# Design review: a minibinder against the helicase RecG

The binder covers a surface of strands and adjoining loops on the ATP-dependent DNA helicase RecG from Actinomycetota. Arginines lie there among nonpolar side chains, including a phenylalanine, a leucine and prolines.

Target sequence: MTATDAVTTRKAWTPIGQVKTRAVETTGGRISYIEVSPHDAPARLTMRVVDPSGAIDCIFLGRRLIAGLEPGATVGVEGRVAPGDDVQVMFNPRYELRLA

Starting binder, 94 residues: DEGYKVEKDLKGKVFLEVEFREEPDMTYYNGFIEFSPKSSKEDKEKLKEIVKKYAGKYISPIFEDGKYPHVAFLIFTKEDADKLIEEVEKLIGQ

A model of the two together, with the target as the first chain:
């Protein structure tokens, strides 16, 4: 986080590498990939969000498609952070897309 | 339903959160349970069954690695959300 983030909208986003488990965090970055559960499994969409400090997986239960969530898009997310197998995870976060 | 948010720390064994969400394509109660190191294997198995009873297939795998295993889930009615909370409280003894 740079000094300019203290007075900009990015100050509202905690760097991904600094978010803490067992807390509600607001973070964001670029969607690096989307993974969707197989048809014969419960519906789930996982998006990996990355910034210069790390990555977090946002897991949306009950859905396989969410309009605008695609690789390359920039997204802000807010939710409870939990440990994951590879990176920390956030289940069913509130999100805001930044398309342009 | 809007504004419904329940957060409970049950005897330092279990953290339970249930929150109403209204989104364009889905209205639901967002659920999260975290187990502390003080929770037993029996408690985790029984809580998994309670969650499955009310959430059905809308349940994450239980993440078991580390000190604080957890599971996320969706419930689709206030009645079932209330019942789930009551059963969890009863199991853990508040």
């Amino acid at each position: 986080m740079t000094a300019t983030d203290a007075v900009t909208t990015r100050k509202a986003w905690t760097p991904i590498g600094q978010v803490k488990t067992r807390a509600v965090e607001t973070t964001g970055g670029r969607i690096s990939y989307i993974e969707v559960s197989p048809h014969d499994a419960p519906a789930r969409l996982t998006m990996r969000v990355v910034d210069p400090s790390g990555a977090i997986d946002c897991i949306f239960l009950g859905r396989r498609l969410i309009a605008g969530l695609e690789p390359g898009a920039t997204v802000g997310v807010e939710g409870r952070v939990a440990p994951g197998d590879d990176v920390q995870v956030m289940f069913n976060p509130r999100y805001e897309l930044r398309l342009a | 339903d809007e504004g419904y948010k329940v957060e409970k720390d049950l005897k330092g064994k279990v953290f339970l959160e249930v929150e109403f969400r209204e989104e364009p394509d889905m209205t639901y109660y967002n659920g999260f349970i975290e187990f502390s190191p003080k929770s037993s294997k029996e408690d985790k198995e029984k809580l998994k069954e309670i969650v499955k009873k009310y959430a059905g297939k809308y349940i994450s795998p239980i993440f078991e690695d580390g000190k604080y295993p957890h599971v996320a889930f969706l419930i689709f009615t206030k009645e079932d959300a209330d019942k789930l909370i009551e059963e969890v409280e009863k199991l853990i003894g508040q």

All structures and outcomes here are computational predictions, and none has been tested by experiment. Each step makes several replacements in the parent, the best design so far, and is judged against it. Target residues are always identified as such, and all others belong to the binder.

## Step 1. F15W, H70L and A72I

Predicted affinity following F15W, H70L and A72I turns out much lower. On strand 4, H70 packs against target A82 and F91 and hydrogen-bonds to the backbone of target P83. Leucine cannot make that bond and only grazes target R22 and A82. W15 loses target R80, I72 stays on target F91, and the binder shifts position, possibly because the bulkier residues fit poorly.

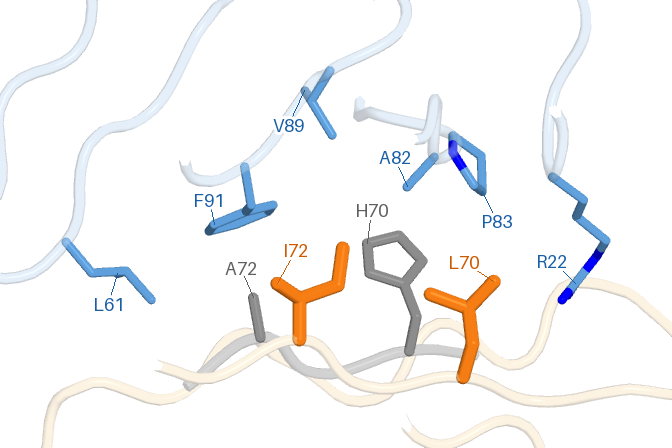
H70L and A72I near target A82, P83 and F91, with old side chains gray, new ones orange and target residues blue. The close-ups each come from a single predicted structure, whose polar contacts are dashed; the discussion ignores those that don't recur across predictions.

## Step 2. F63G, H70Y and A72W

For the F63G, H70Y and A72W variant, predicted binding deteriorates. Glycine removes the ring that rests on the target loop from P83 to D85. Y70 keeps the backbone hydrogen bond but leaves target F91, while W72 spans target R80 and F91. Two enlarged neighbors on strand 4 may compete for space.

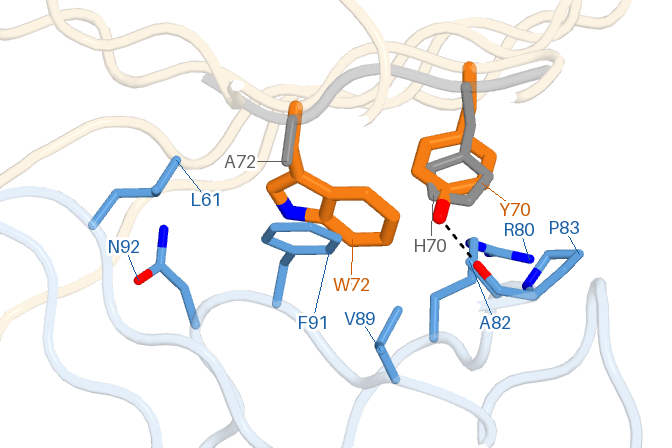
H70Y and A72W beside target R80, A82, P83 and F91.

## Step 3. F15I and K57M

F15I with K57M is expected to weaken binding. Loop position 57 touches target P42 with either side chain, but I15 on strand 2 loses target R80. A flat ring can lie along an arginine, so its removal is a plausible cause, though not an isolated one.

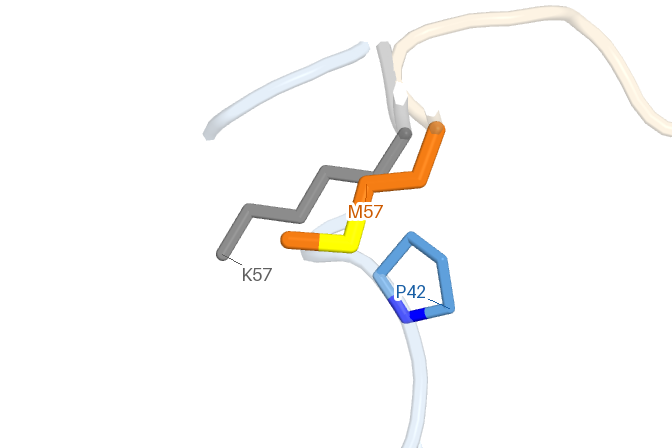
K57M next to target P42.

## Step 4. Y68F and F73Q

Computed affinity following Y68F and F73Q is about unchanged, and the parent stays. Without its hydroxyl, loop residue 68 loses a hydrogen bond to target R22 but still lies against it, which suggests that the bond adds little. Position 73 on strand 4 only brushes target L61, before and after.

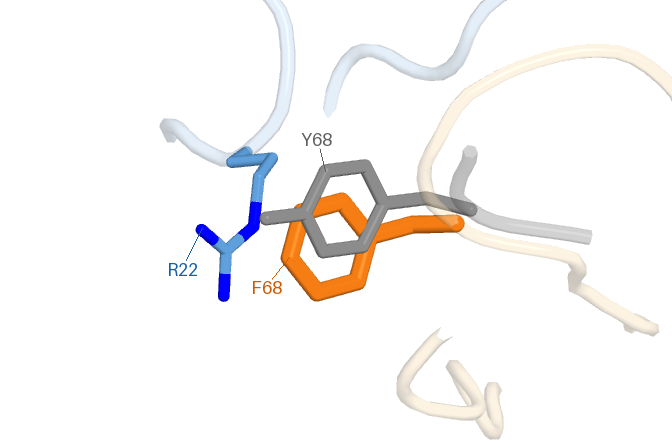
Y68F next to target R22.

## Step 5. R21I, F32L and F63L

With R21I, F32L and F63L, modelled binding deteriorates sharply. I21 on strand 2 removes a positive charge near target R94, but also a hydrogen bond to the backbone of target N92, and N30 loses its own bond to that residue. L32 on strand 3 gives up close contact with target R80 and A82, and L63 leaves the target loop. These losses apparently outweigh any relief of repulsion.

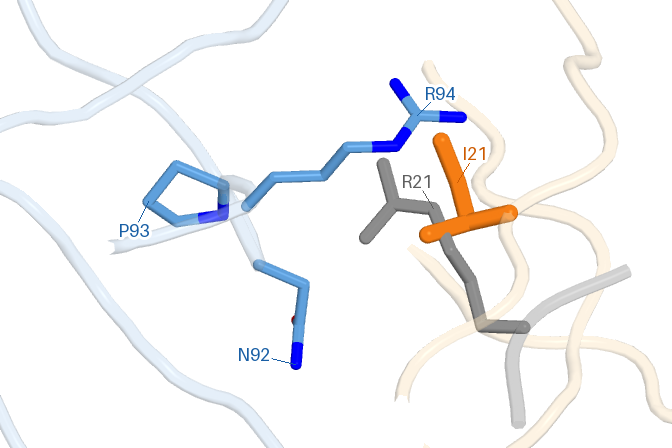
R21I beside target N92, P93 and R94.

## Step 6. E17D, F63L and A72R

E17D, F63L and A72R are expected to weaken binding greatly. The binder cannot be placed reliably, so there are no new contacts to interpret. In the parent, E17 pairs with target R80 and A72 sits against target F91. A shorter acid might not reach, and a long, charged arginine may not fit the alanine's place.

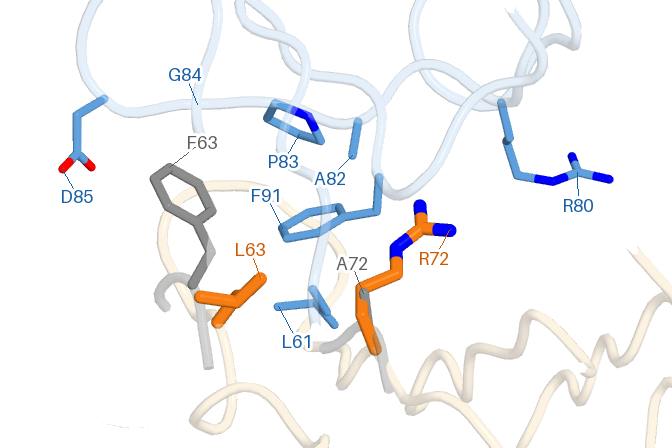
A72R and F63L with target R80, P83, D85 and F91.

## Step 7. I62N and H70Y

Predicted affinity following I62N and H70Y turns out higher, and this variant becomes the parent. Y70 keeps the histidine's contacts and backbone hydrogen bond and adds packing against target P83. With alanine at 72, it also retains target F91, unlike in step 2.

Position 62 has no lasting target contact in either form, but its loop changes partners: F63 lets go, Y68 settles on target P83 and G84, and K67 pairs with target D85. The gain could come from the larger ring, the loop or both.

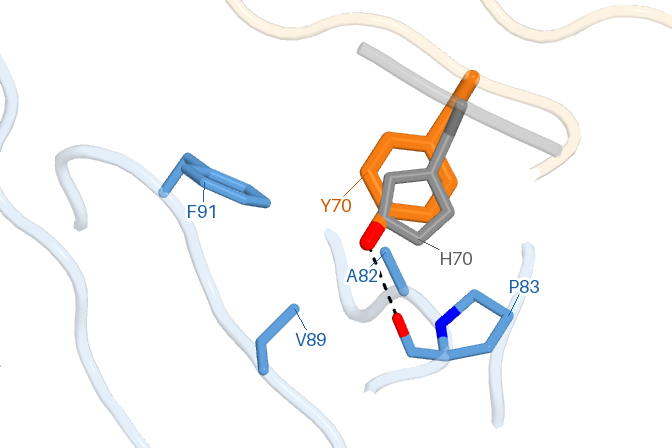
H70Y among target A82, P83, V89 and F91.

## Step 8. K57P, E64K and L74I

For the K57P, E64K and L74I variant, predicted binding improves, and all three are carried forward. P57 still meets target P42, I74 on strand 4 still meets target L61, and loop position 64 remains without a stable partner. P61 newly reaches target F91. Proline may stiffen its loop, but the contacts explain little of the gain.

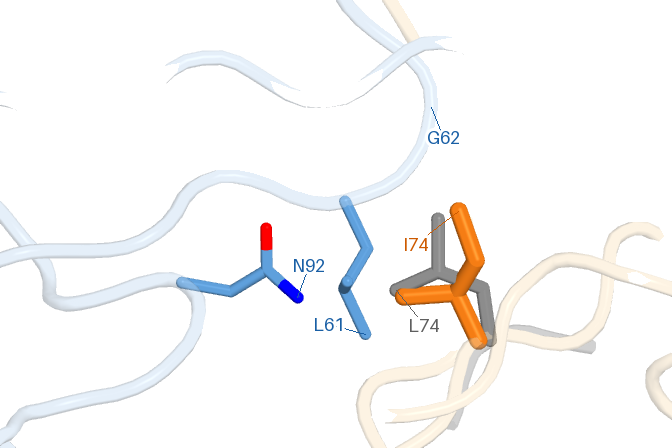
L74I beside target L61, G62 and N92.

## Step 9. F15R, F20L and M26Q

F15R, F20L and M26Q are expected to leave binding about as it is, and are not kept. R15 puts a like charge near target R80, Q26 on strand 3 loosens contact with target R63, and position 20 stays marginal to target R94. The contacts do not explain why this is tolerated, but a ring at 15 appears dispensable in this setting.

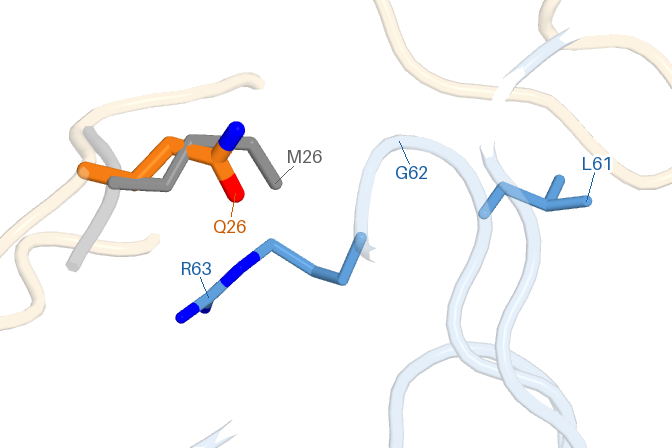
M26Q near target L61, G62 and R63.

## Step 10. E19R and S60D

Computed affinity following E19R and S60D is far lower. Reversing the charge at 19 on strand 2 breaks the salt bridge to target R94. Loop residue D60 holds a carboxylate against target F91, which P61 no longer reaches. Both the lost pair and the cost of stripping water from an acid beside a nonpolar ring could contribute.

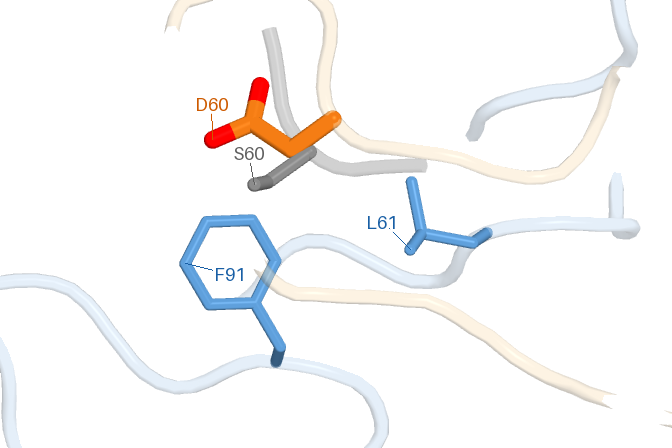
S60D beside target L61 and F91.

## Step 11. P24E, Y28M and I74T

With P24E, Y28M and I74T, modelled binding deteriorates. Loop residue E24 gains a salt bridge to target R63, and T74 hydrogen-bonds to target N92 and the backbone of target L61. On strand 3, however, Y28 hydrogen-bonds to target R63 and lies against target R63 and N92, whereas M28 merely skims the arginine. The new polar bonds, which compete with water, seem not to repay what is lost.

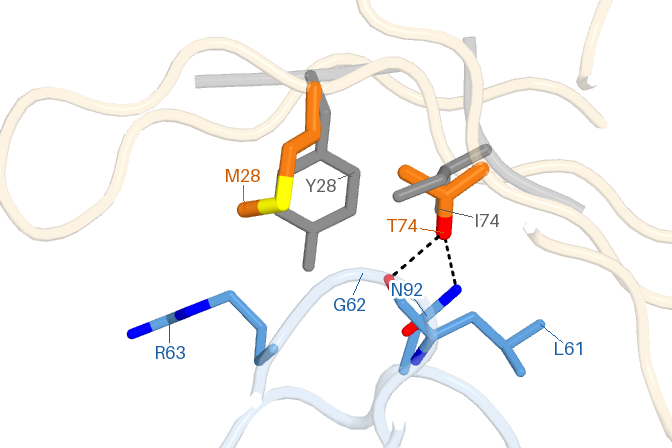
I74T and Y28M with target L61, R63 and N92.

## Step 12. Y58D and Y68H

Y58D with Y68H is expected to leave binding much the same, so the parent stands. Loop residue 58 trades target G62 for contact with target P42 and a salt bridge to target R44. Residue 68 moves from the target's P83 to D85 loop onto target R22, while K64 pairs with target D85. Gains and losses may cancel.

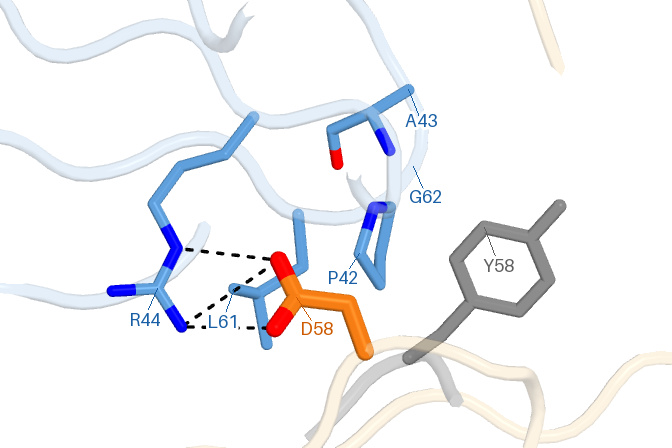
Y58D near target P42, R44 and G62.

## Step 13. D25W and F32Y

Predicted affinity following D25W and F32Y turns out roughly unchanged, and neither is kept. Loop residue W25 forfeits a salt bridge to target R63, and Y32 holds target R80 but loses target A82. E23 also pairs with target R63 in the parent, which may make the acid at 25 expendable.

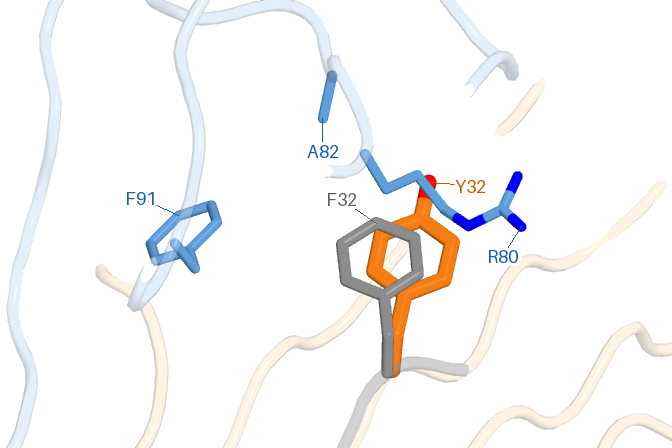
F32Y beside target R80, A82 and F91.

## Step 14. K67R and I74H

For the K67R and I74H variant, computed binding deteriorates severely. R67 keeps the charge but loses the salt bridge to target D85. H74 touches target L61 and hydrogen-bonds to its backbone, as threonine does in step 11. The two steps suggest that this leucine prefers a nonpolar partner, though neither isolates position 74.

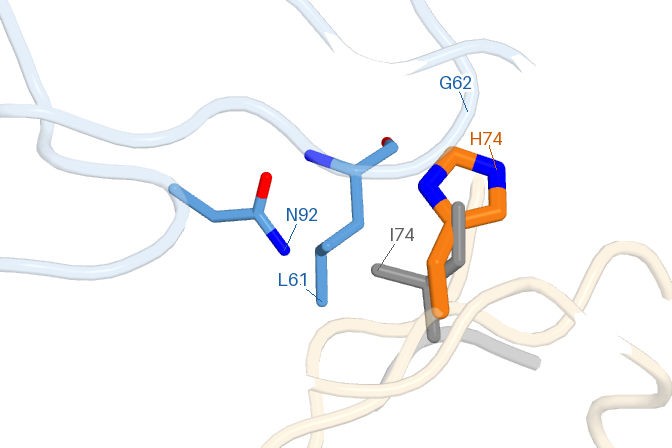
I74H beside target L61, G62 and N92.

## Step 15. E22K, E34R and S60D

E22K, E34R and S60D are expected to weaken binding greatly. On strand 3, E34 forms a salt bridge with target R22, whereas R34 faces like charges on target R22 and R80. Binder position 22 has no lasting contact either way. Repulsion is a likely cause, but D60 again lies against target F91 and may share the blame.

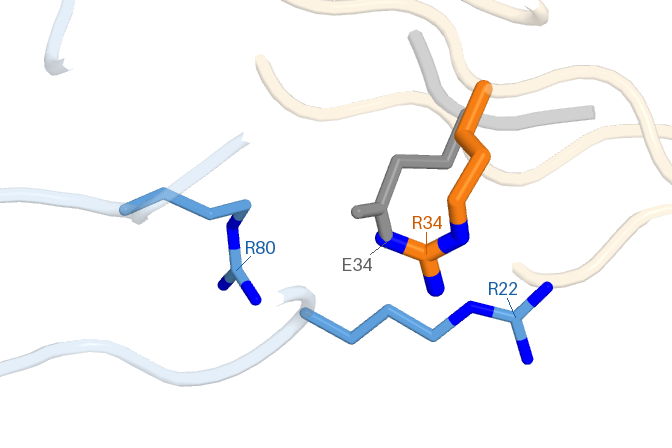
E34R near target R22 and R80.

## Step 16. E19D, P69E and A72I

Modelled affinity following E19D, P69E and A72I turns out lower. D19 preserves the salt bridge to target R94, and E69 loses only a faint contact with target R22. I72 stays on target F91, but F15, Y28 and F32 lose packing against target R80, N92 and A82, respectively. Extra bulk at 72 may hold the sheet away from the target.

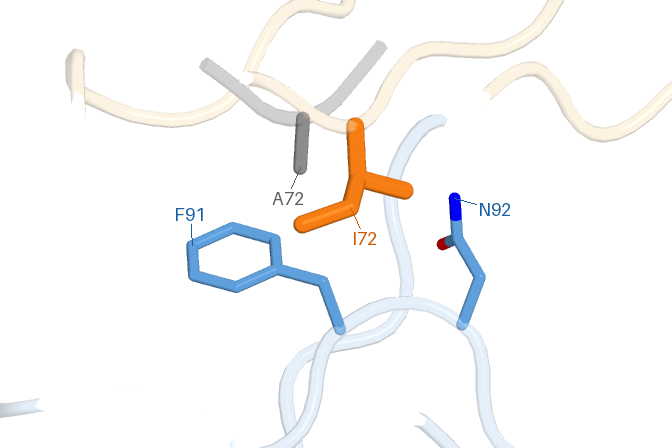
A72I beside target F91 and N92.

## Step 17. K64E, Y70H and I74L

With K64E, Y70H and I74L, which restore starting residues, predicted binding deteriorates. H70 keeps its backbone hydrogen bond but no longer packs against target P83. L74 still meets target L61, and E64 has no stable partner. Elsewhere, Y28 loses target N92 and P61 loses target F91. The result suggests that N62 and P57 alone do not account for the earlier gains.

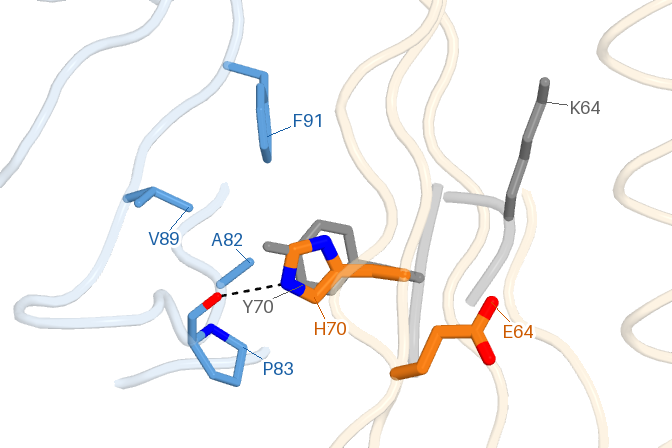
Y70H and K64E with target A82, P83 and F91.

## Step 18. F20Y and Y28Q

F20Y with Y28Q is expected to weaken binding greatly. Position 20 remains peripheral, while Q28 loses the tyrosine's hold on target R63 and only grazes target L61 and N92. Together with step 11, this points to Y28 as an important contact, although an effect of Y20 cannot be excluded.

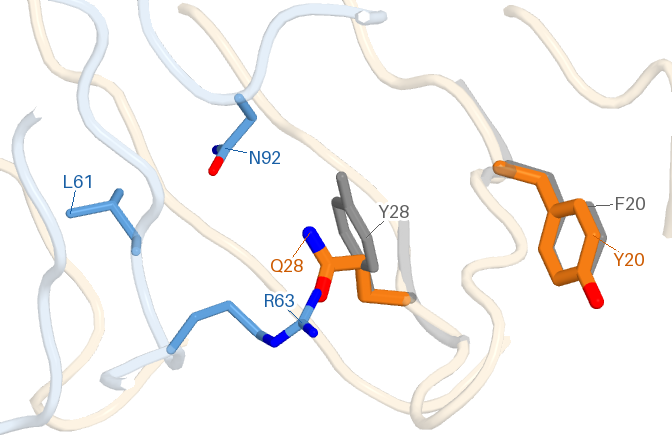
Y28Q and F20Y with target R63, N92 and R94.

## The resulting design

The best design is the parent from step 8, carrying K57P, I62N, E64K, H70Y and L74I. It is predicted to bind better than the starting design, and its interface is modelled with confidence.

Final sequence: DEGYKVEKDLKGKVFLEVEFREEPDMTYYNGFIEFSPKSSKEDKEKLKEIVKKYAGPYISPNFKDGKYPYVAFIIFTKEDADKLIEEVEKLIGQ

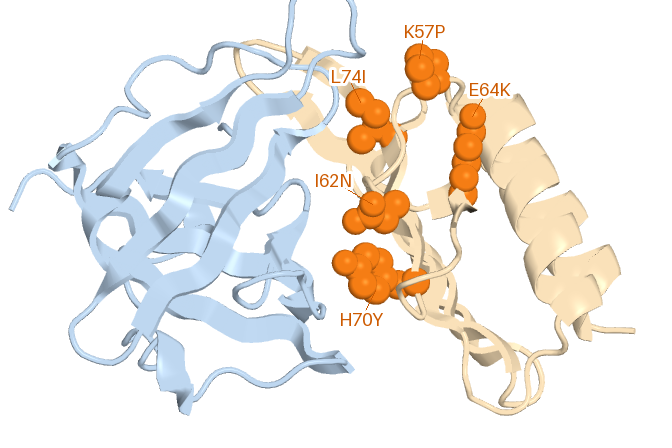
The whole final complex, with the target pale blue, the binder pale orange and side chains that differ from the start as orange spheres.

## What this target wants from a binder

The predictions favor snug nonpolar packing bordered by acids, though every preference is inferred from combined replacements. On strand 4, they favor tyrosine at 70 against target A82, P83 and F91, alanine at 72 against target F91, and an aliphatic residue at 74 against target L61. On strand 3, they favor Y28 along target R63 and N92, and an aromatic ring at 32 against target R80. E17, E19 and E34 pair with target R80, R94 and R22, respectively, while R21 bonds to the backbone of target N92 and K67 pairs with target D85.

Positions 25, 26, 58 and 68 appear more forgiving. The predictions argue against bulk at 72, polar residues at 74, aspartate at 60 and positive charges at 19 or 34. They also discourage trading close aromatic or aliphatic packing for extra hydrogen bonds.